# Mutating a minibinder against a YqcC-like domain

The target was a YqcC-like domain-containing protein from Gammaproteobacteria.

Target sequence: MVAVLISQPVPTMTSPQNSQALAQAADCVLAVEQAMRDGGLWHTDVPTPAAMASRTPFCADTLAFTEWLQFIFVPRMRELIETGGPLPSASGIAVMAEAKLTGNSSAENLVIEVLAAFDRLVEREAG

Starting binder sequence: SPLSPAERARRRFIIREAVKGFRAEVEIYGLSPEDAERFGVDEEFLDELYESEDPEGYLEEVRDDPGYSERARESAERWLILVKVLFEQ

Computed backbone of the complex, before any changes:
Amino acid sequence: MVAVLISQPVPTMTSPQNSQALAQAADCVLAVEQAMRDGGLWHTDVPTPAAMASRTPFCADTLAFTEWLQFIFVPRMRELIETGGPLPSASGIAVMAEAKLTGNSSAENLVIEVLAAFDRLVEREAG
Amino acid sequence: SPLSPAERARRRFIIREAVKGFRAEVEIYGLSPEDAERFGVDEEFLDELYESEDPEGYLEEVRDDPGYSERARESAERWLILVKVLFEQ
């Protein structure tokens, strides 16, 4: 029936704008990993299961911030993006990175800048 | 030594951003109600922490007052660990 095909809003996270936002989020996540790998911030040892299961925000008692990025943020965001979202409703990860990444290397600065772009993307899509 | 007004404001800003980051962390895990309990997600606690003019004082108040729920007190303890890691390097 023709009425089924017309003017119904596409509900949900699968809108064209949502797909564009997920692609932009994927670019940010890839850029974080690439910056960390290129800058010697990517770890070779996997944290223990206990360290990964910390209930402290950002696993701050058990993980370095670069470990949290590598073993929690990146793989979880990649899975979220691959399954079609939704993106988080808010984000303030760049300020955490600025507070924790104090070495002033070009790689750390790039990670902070990419995370700031990620935060802005998330805030834009939530509004 | 006592914190300057500027440093107090900086810490408040960082804590407010950490609340937003933690909400993102919770959402990234795809939380069920069981997972929310595990991370100590208490929406009222997070809202009060976010809005507080003295977030570190709020955390200490919640940790120390048995009138707050066990979940809120455990959350305050974990957030005080984060605060220590962020500001006592």

All structures and outcomes here were predicted by a model rather than measured, so real binding may differ.

## 1. Ala18 to Glu, Glu37 to Gly

Mutating Ala18 to Glu and Glu37 to Gly sent computed binding sharply down from the starting design, which remained the parent sequence. In binder helix 1, Ala18 had only grazed the target's Phe58 and Met96. Glutamate packed against Met96 and hydrogen-bonded to its backbone, but placing a charge among nonpolar side chains may have been costly. Position 37, in helix 2, had no steady target contact, although glycine could have destabilized that helix.

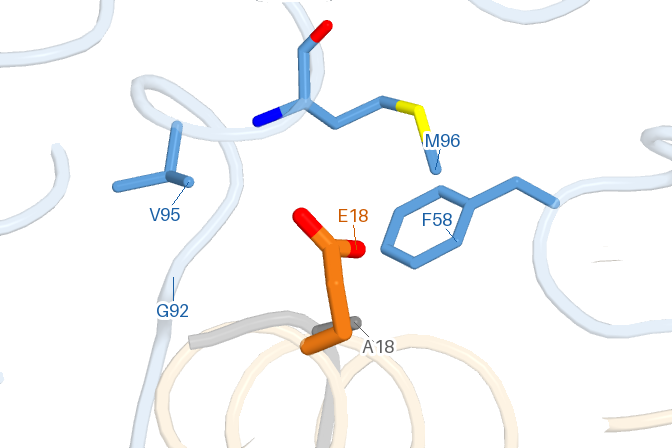
Ala18 to Glu, with the old side chain in gray, the new one in orange, and target residues Phe58, Gly92, Val95 and Met96 in blue. These views use one predicted model apiece and draw its polar contacts as dashes; the discussion ignores those that don't recur across predictions.

## 2. Ile28 to Glu, Arg38 to Val, Leu86 to Met

The mutant carrying Ile28 to Glu, Arg38 to Val and Leu86 to Met was expected to be a weaker binder and was discarded. Ile28, in helix 1, had rested against the target's Phe73, Arg76 and Met77. Glutamate traded Phe73 for Pro88 and probably suited this largely hydrophobic patch less well. Val38 kept the backbone hydrogen bond to target Arg55, while Met86, in helix 5, retained target Met96 but lost Lys100.

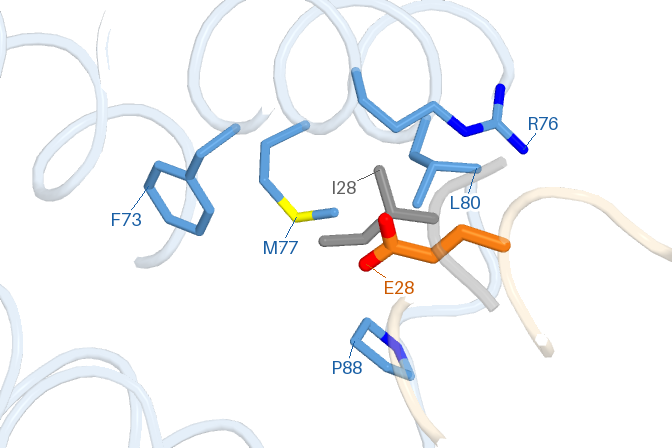
Ile28 to Glu among target residues Phe73, Arg76, Met77, Leu80 and Pro88.

## 3. Lys20 to Tyr, Glu27 to Asp

Changing Lys20 to Tyr and Glu27 to Asp, both in helix 1, left computed binding about level, and the parent sequence stood. The shorter aspartate still hydrogen-bonded to the backbone and side chain of target Ser89. Tyrosine stayed against target Ala90 but gave up Ser91 and the salt bridge to Glu123, suggesting that this bridge was dispensable.

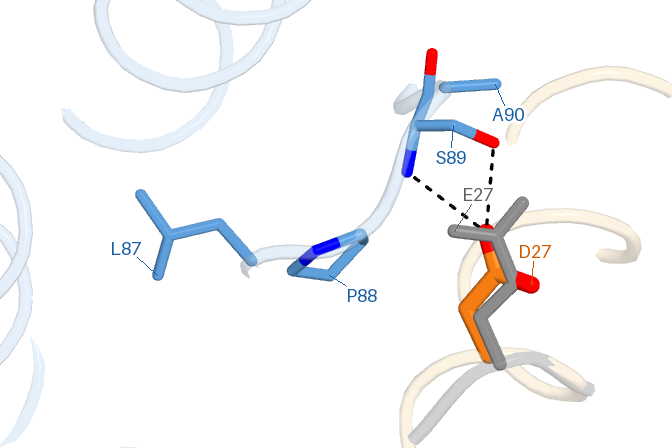
Glu27 to Asp beside target residues Leu87, Pro88, Ser89 and Ala90.

## 4. Phe13 to Val, Ile28 to Leu

Phe13 to Val with Ile28 to Leu brought no clear predicted change and was not carried forward. Leucine covered the same target residues as isoleucine (Phe73, Arg76 and Met77), so the patch appeared to accept either hydrophobic shape. The smaller Val13 no longer reached target Val95, with no evident net cost.

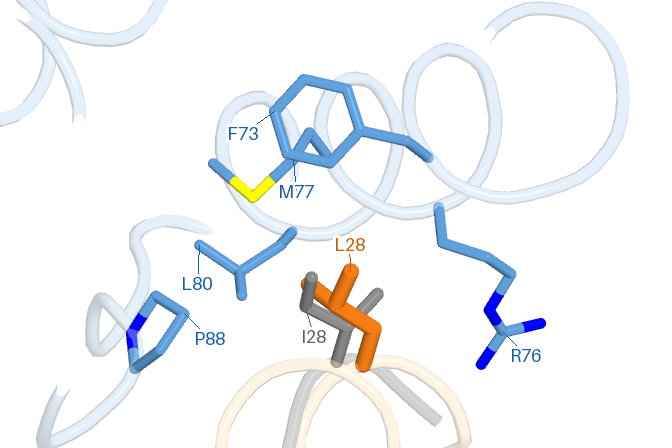
Ile28 to Leu with target residues Phe73, Arg76 and Met77.

## 5. Glu25 to Lys, Ile81 to Phe

A large predicted loss followed from Glu25 to Lys and Ile81 to Phe, and neither was kept. Glu25, in helix 1, had packed against target Trp68 and hydrogen-bonded to it and to the Phe58 backbone. Lysine, whose charged amine cannot accept hydrogen bonds, lost all of this and merely brushed target Ser54. In helix 5, the bulkier Phe81 exchanged target Thr56 for Ala60 and may also have contributed.

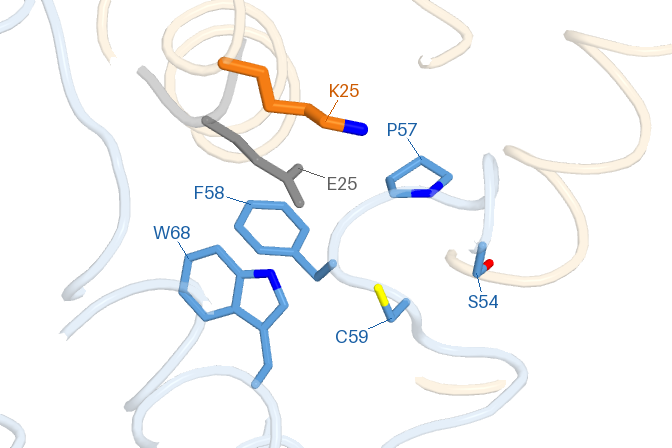
Glu25 to Lys near target residues Ser54, Phe58 and Trp68.

## 6. Arg8 to Lys, Glu25 to Thr, Asp35 to Glu

With Arg8 to Lys, Glu25 to Thr and Asp35 to Glu, computed binding went up, and this mutant became the parent sequence. Threonine remained against target Trp68 without glutamate's hydrogen bonds, and binder positions 8 and 35 had no steady target contact before or after. The contacts alone therefore did not explain the gain. A small neutral side chain may have been easier to bury than a carboxylate, but Thr25 was not tested alone.

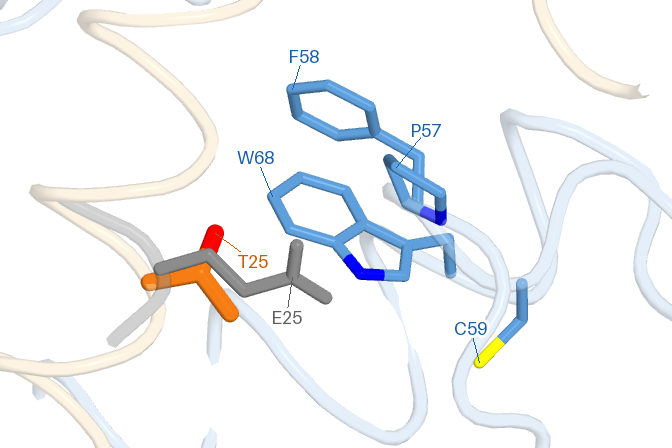
Glu25 to Thr beside target residues Pro57, Phe58, Cys59 and Trp68.

## 7. Arg78 to Asn, Val85 to Ala

The helix 5 mutations Arg78 to Asn and Val85 to Ala roughly matched the new parent sequence in computed binding and were not adopted. Asparagine preserved the packing against target Arg55 and Thr56 while removing a positive charge near Arg55. Alanine largely withdrew from target Ala60 and Lys100. Reduced repulsion may have offset reduced packing, or both may have mattered little.

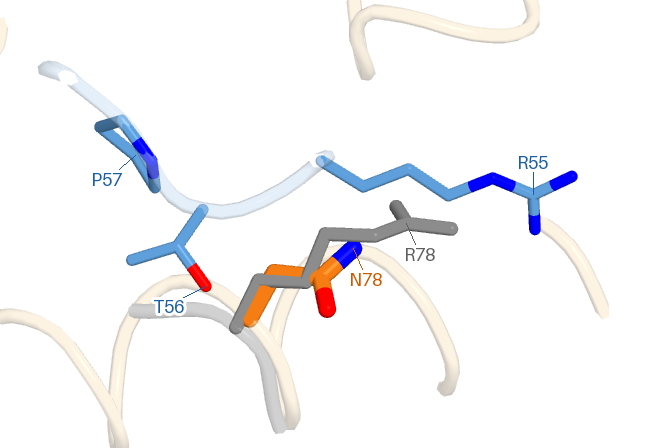
Arg78 to Asn alongside target residues Arg55, Thr56 and Pro57.

## 8. Arg38 to Met, Phe39 to Tyr

Predicted binding held steady after Arg38 to Met and Phe39 to Tyr in helix 2, so the parent sequence was retained. Position 38 hydrogen-bonded to target Arg55 through the binder's backbone, which methionine supplied just as arginine had. Either aromatic residue at position 39 only skimmed target Ser54 and Arg55.

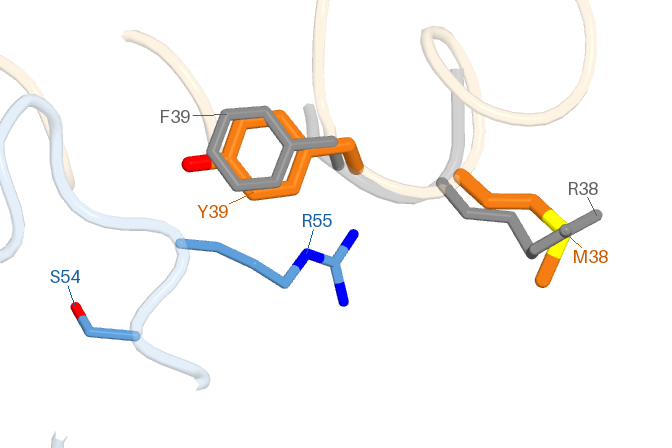
Arg38 to Met and Phe39 to Tyr near target residues Ser54 and Arg55.

## 9. Phe13 to Tyr, Lys20 to Arg, Phe22 to Leu

Combining Phe13 to Tyr, Lys20 to Arg and Phe22 to Leu produced a predicted loss, and the mutant was dropped. Arginine maintained the salt bridge to target Glu123 but no longer lay against Ala90 and Ser91. Since Tyr20 in mutant 3 had kept Ala90 without the bridge, packing may have mattered more than charge pairing here. Tyr13 still met target Val95 and Leu22 still met target Pro57, although leucine lacked the aromatic face that often favors proline.

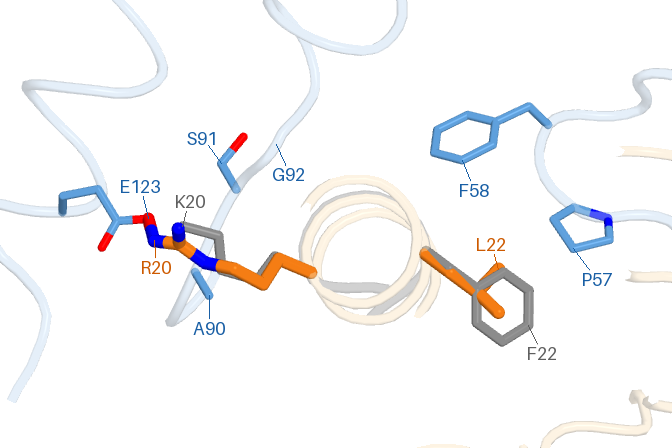
Lys20 to Arg and Phe22 to Leu with target residues Pro57, Ala90, Ser91 and Glu123.

## 10. Gly21 to Val, Leu86 to Gln

Gly21 to Val and Leu86 to Gln were expected to make a much weaker binder and were rejected. Gly21, in helix 1, had made only glancing contact, whereas valine pressed against target Phe58, Trp68, Gly92, Ile93 and Met96. Meanwhile binder Ile14 lost target Val95 and binder Ala24 lost target Ser91, suggesting that the added bulk displaced the helix. Gln86 gained a hydrogen bond to target Lys100 but surrendered leucine's hydrophobic contact with Met96, another possible cost.

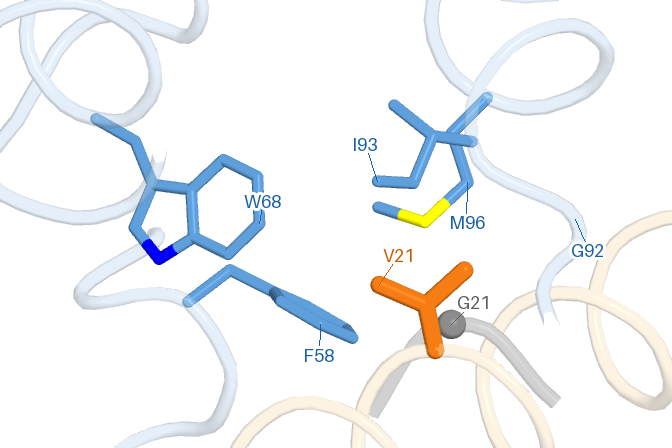
Gly21 to Val among target residues Phe58, Trp68, Gly92, Ile93 and Met96.

## 11. Glu17 to Trp, Glu27 to Met, Tyr29 to Gln

Computed binding fell steeply with Glu17 to Trp, Glu27 to Met and Tyr29 to Gln, leaving the parent sequence in place. Methionine lay along target Pro86, Leu87 and Pro88 but did not replace the carboxylate's hydrogen bonds to Ser89, a plausible source of the loss. Gln29 kept target Ile72 and let go of Arg76, while Trp17 added target Ser91 to the existing contacts with Gly92 and Val95.

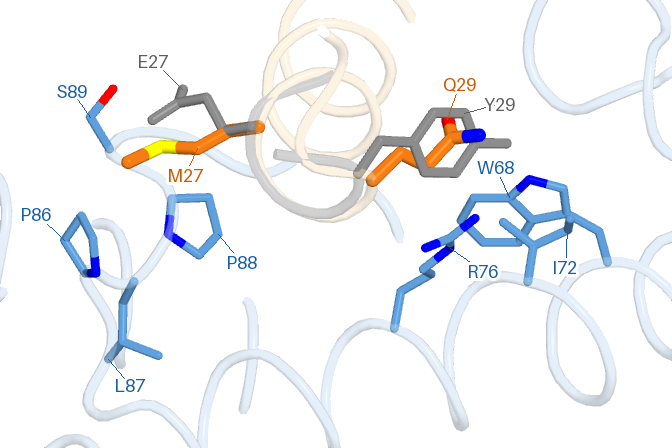
Glu27 to Met and Tyr29 to Gln with target residues Ile72, Arg76, Pro88 and Ser89.

## 12. Glu27 to Lys, Leu86 to Phe

The pairing of Glu27 to Lys with Leu86 to Phe gave a large predicted loss and was set aside. Lysine still touched target Pro88 but formed no hydrogen bonds to Ser89. Together with the aspartate and methionine mutants, this suggested that the target loop favored a carboxylate. Phe86 added target Ala99 to Met96 and Lys100, though its own effect could not be separated.

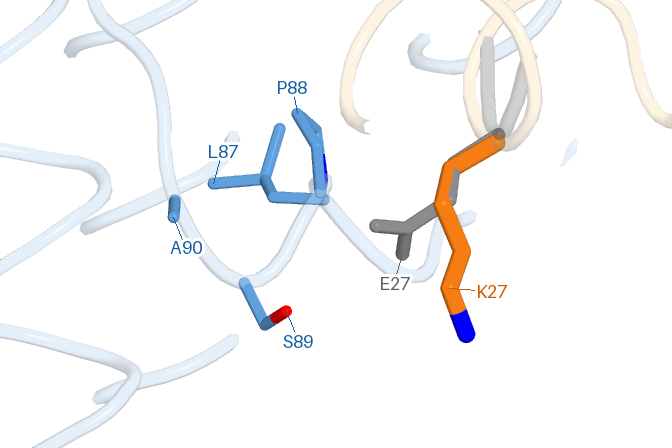
Glu27 to Lys facing target residues Leu87, Pro88, Ser89 and Ala90.

## 13. Glu17 to Ile, Lys20 to Glu, Ile81 to Thr

The mutant with Glu17 to Ile, Lys20 to Glu and Ile81 to Thr was expected to be a far weaker binder and went no further. Charge reversal at position 20 removed the salt bridge to target Glu123 and most of the packing against Ala90 and Ser91; it may also have introduced repulsion. Ile17 kept target Gly92 and Val95, and Thr81 touched target Asp61 as well as Thr56, making Glu20 the likeliest, though unproven, cause.

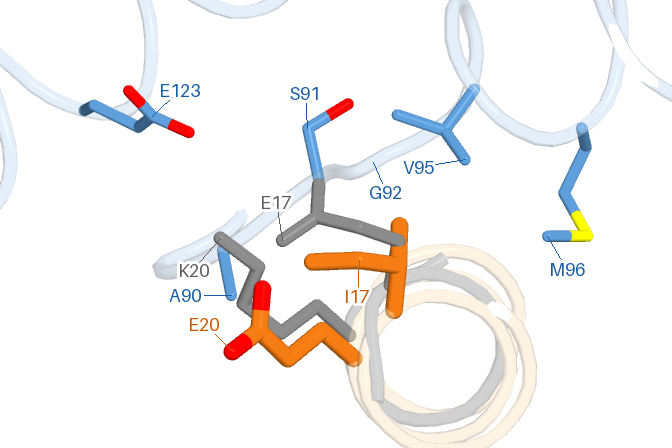
Glu17 to Ile and Lys20 to Glu near target residues Ala90, Ser91, Gly92, Val95 and Glu123.

## 14. Tyr29 to Lys, Arg38 to Glu

Tyr29 to Lys and Arg38 to Glu yielded a predicted gain, and both entered the parent sequence. Tyr29 had packed against target Ile72 and Arg76, with its backbone hydrogen-bonded to Arg76. Lysine kept only the Arg76 packing, and Glu38 retained the backbone hydrogen bond to target Arg55, so these contacts offered no clear explanation. Replacing a positive charge with a negative one near Arg55 may have improved the electrostatics.

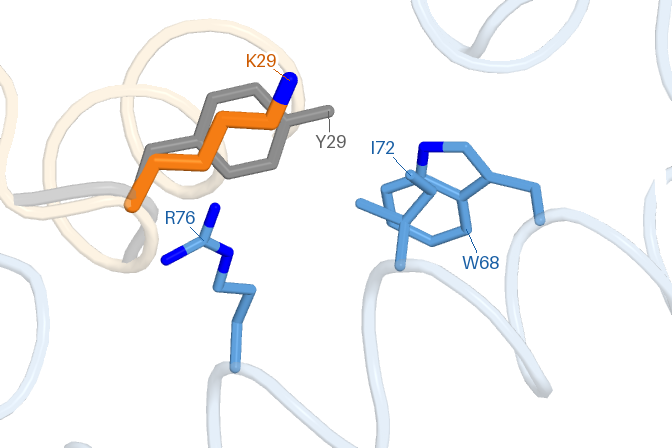
Tyr29 to Lys beside target residues Trp68, Ile72 and Arg76.

## 15. Ala18 to Ile, Thr25 to Gln, Trp79 to Met

Against the updated parent sequence, Ala18 to Ile, Thr25 to Gln and Trp79 to Met drove computed binding far down and were not kept. Glutamine stayed on target Trp68, packed against Phe58 and restored the hydrogen bond to its backbone, showing that added contacts did not guarantee improvement. Ile18 lost alanine's contact with target Met96, and binder Phe13 and Glu17 lost target Val95 and Gly92, respectively, perhaps because larger side chains shifted helix 1. Met79 still touched target Pro57, but without tryptophan's broad ring.

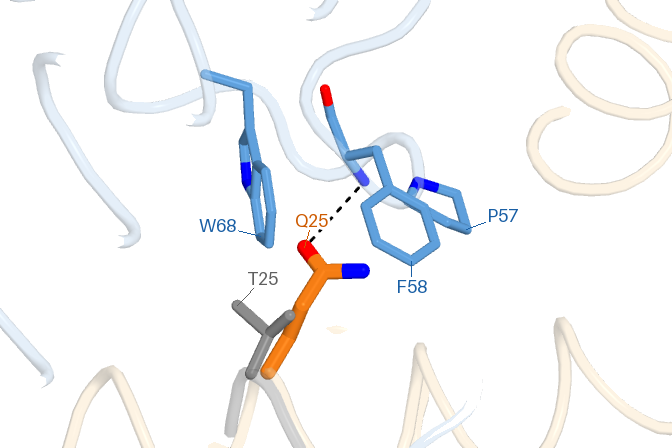
Thr25 to Gln next to target residues Pro57, Phe58 and Trp68.

## 16. Glu17 to Tyr, Thr25 to Ile, Ile28 to Glu

Introducing Glu17 to Tyr, Thr25 to Ile and Ile28 to Glu caused a large predicted loss, so the parent sequence stayed. Tyr17 and Ile25 packed against the same target residues as their predecessors. Glu28 lost target Phe73, as in mutant 2, and also exchanged Pro88 for Leu80. The recurrence suggested that a carboxylate fitted this patch poorly, although other mutations accompanied it each time.

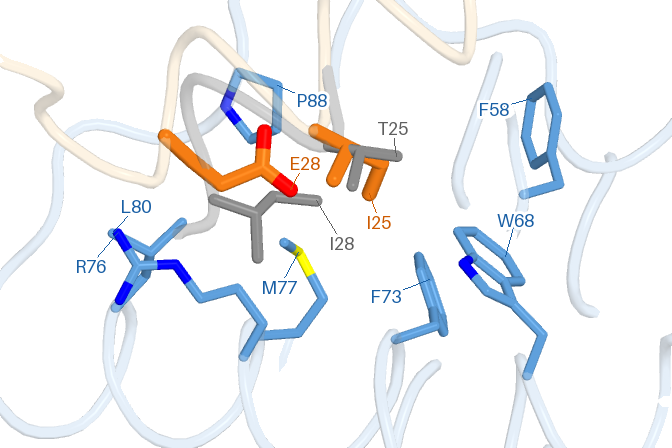
Ile28 to Glu and Thr25 to Ile with target residues Trp68, Phe73, Arg76, Met77, Leu80 and Pro88.

## The final design and the target's preferences

The best design was mutant 14, which was expected to be a stronger binder than the starting design and had a confidently predicted interface. It carried Arg8 to Lys, Glu25 to Thr, Tyr29 to Lys, Asp35 to Glu and Arg38 to Glu.

Final binder sequence: SPLSPAEKARRRFIIREAVKGFRATVEIKGLSPEEAEEFGVDEEFLDELYESEDPEGYLEEVRDDPGYSERARESAERWLILVKVLFEQ

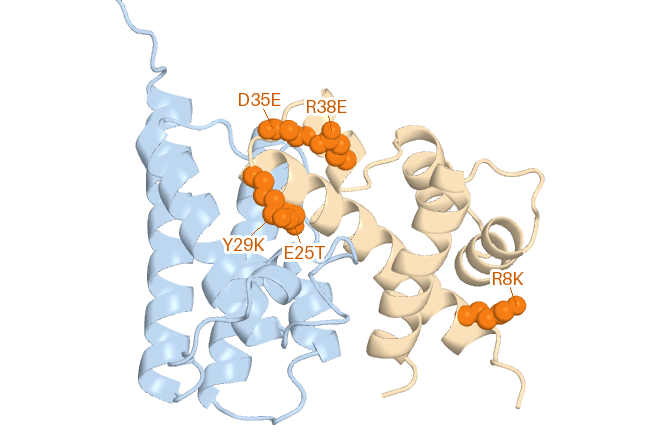
The final complex, with the target in pale blue, the binder in pale orange and side chains that differ from the start as orange spheres.

Because every mutant combined mutations, preferences at individual positions remained inferences. In binder helix 1, which carried much of the interface, the predictions favored a carboxylate at 27 for target Ser89, isoleucine or leucine at 28 for target Phe73 and Met77, and a residue at 20 able to pack against target Ala90, such as lysine. They also favored small side chains facing target Phe58, Trp68 and Met96: alanine at 18, glycine at 21 and threonine at 25. Binder position 38 bonded through its backbone and appeared permissive, with glutamate favored in combination with Lys29.

In the best model, binder Phe22, Trp79 and Leu82 provided a hydrophobic surface for target Pro57, and binder Leu86 covered target Met96 and Lys100. The predictions disfavored mutants with added bulk at binder positions 18 or 21, glutamate at 20 or 28, lysine, glutamine or isoleucine at 25, or no carboxylate at 27.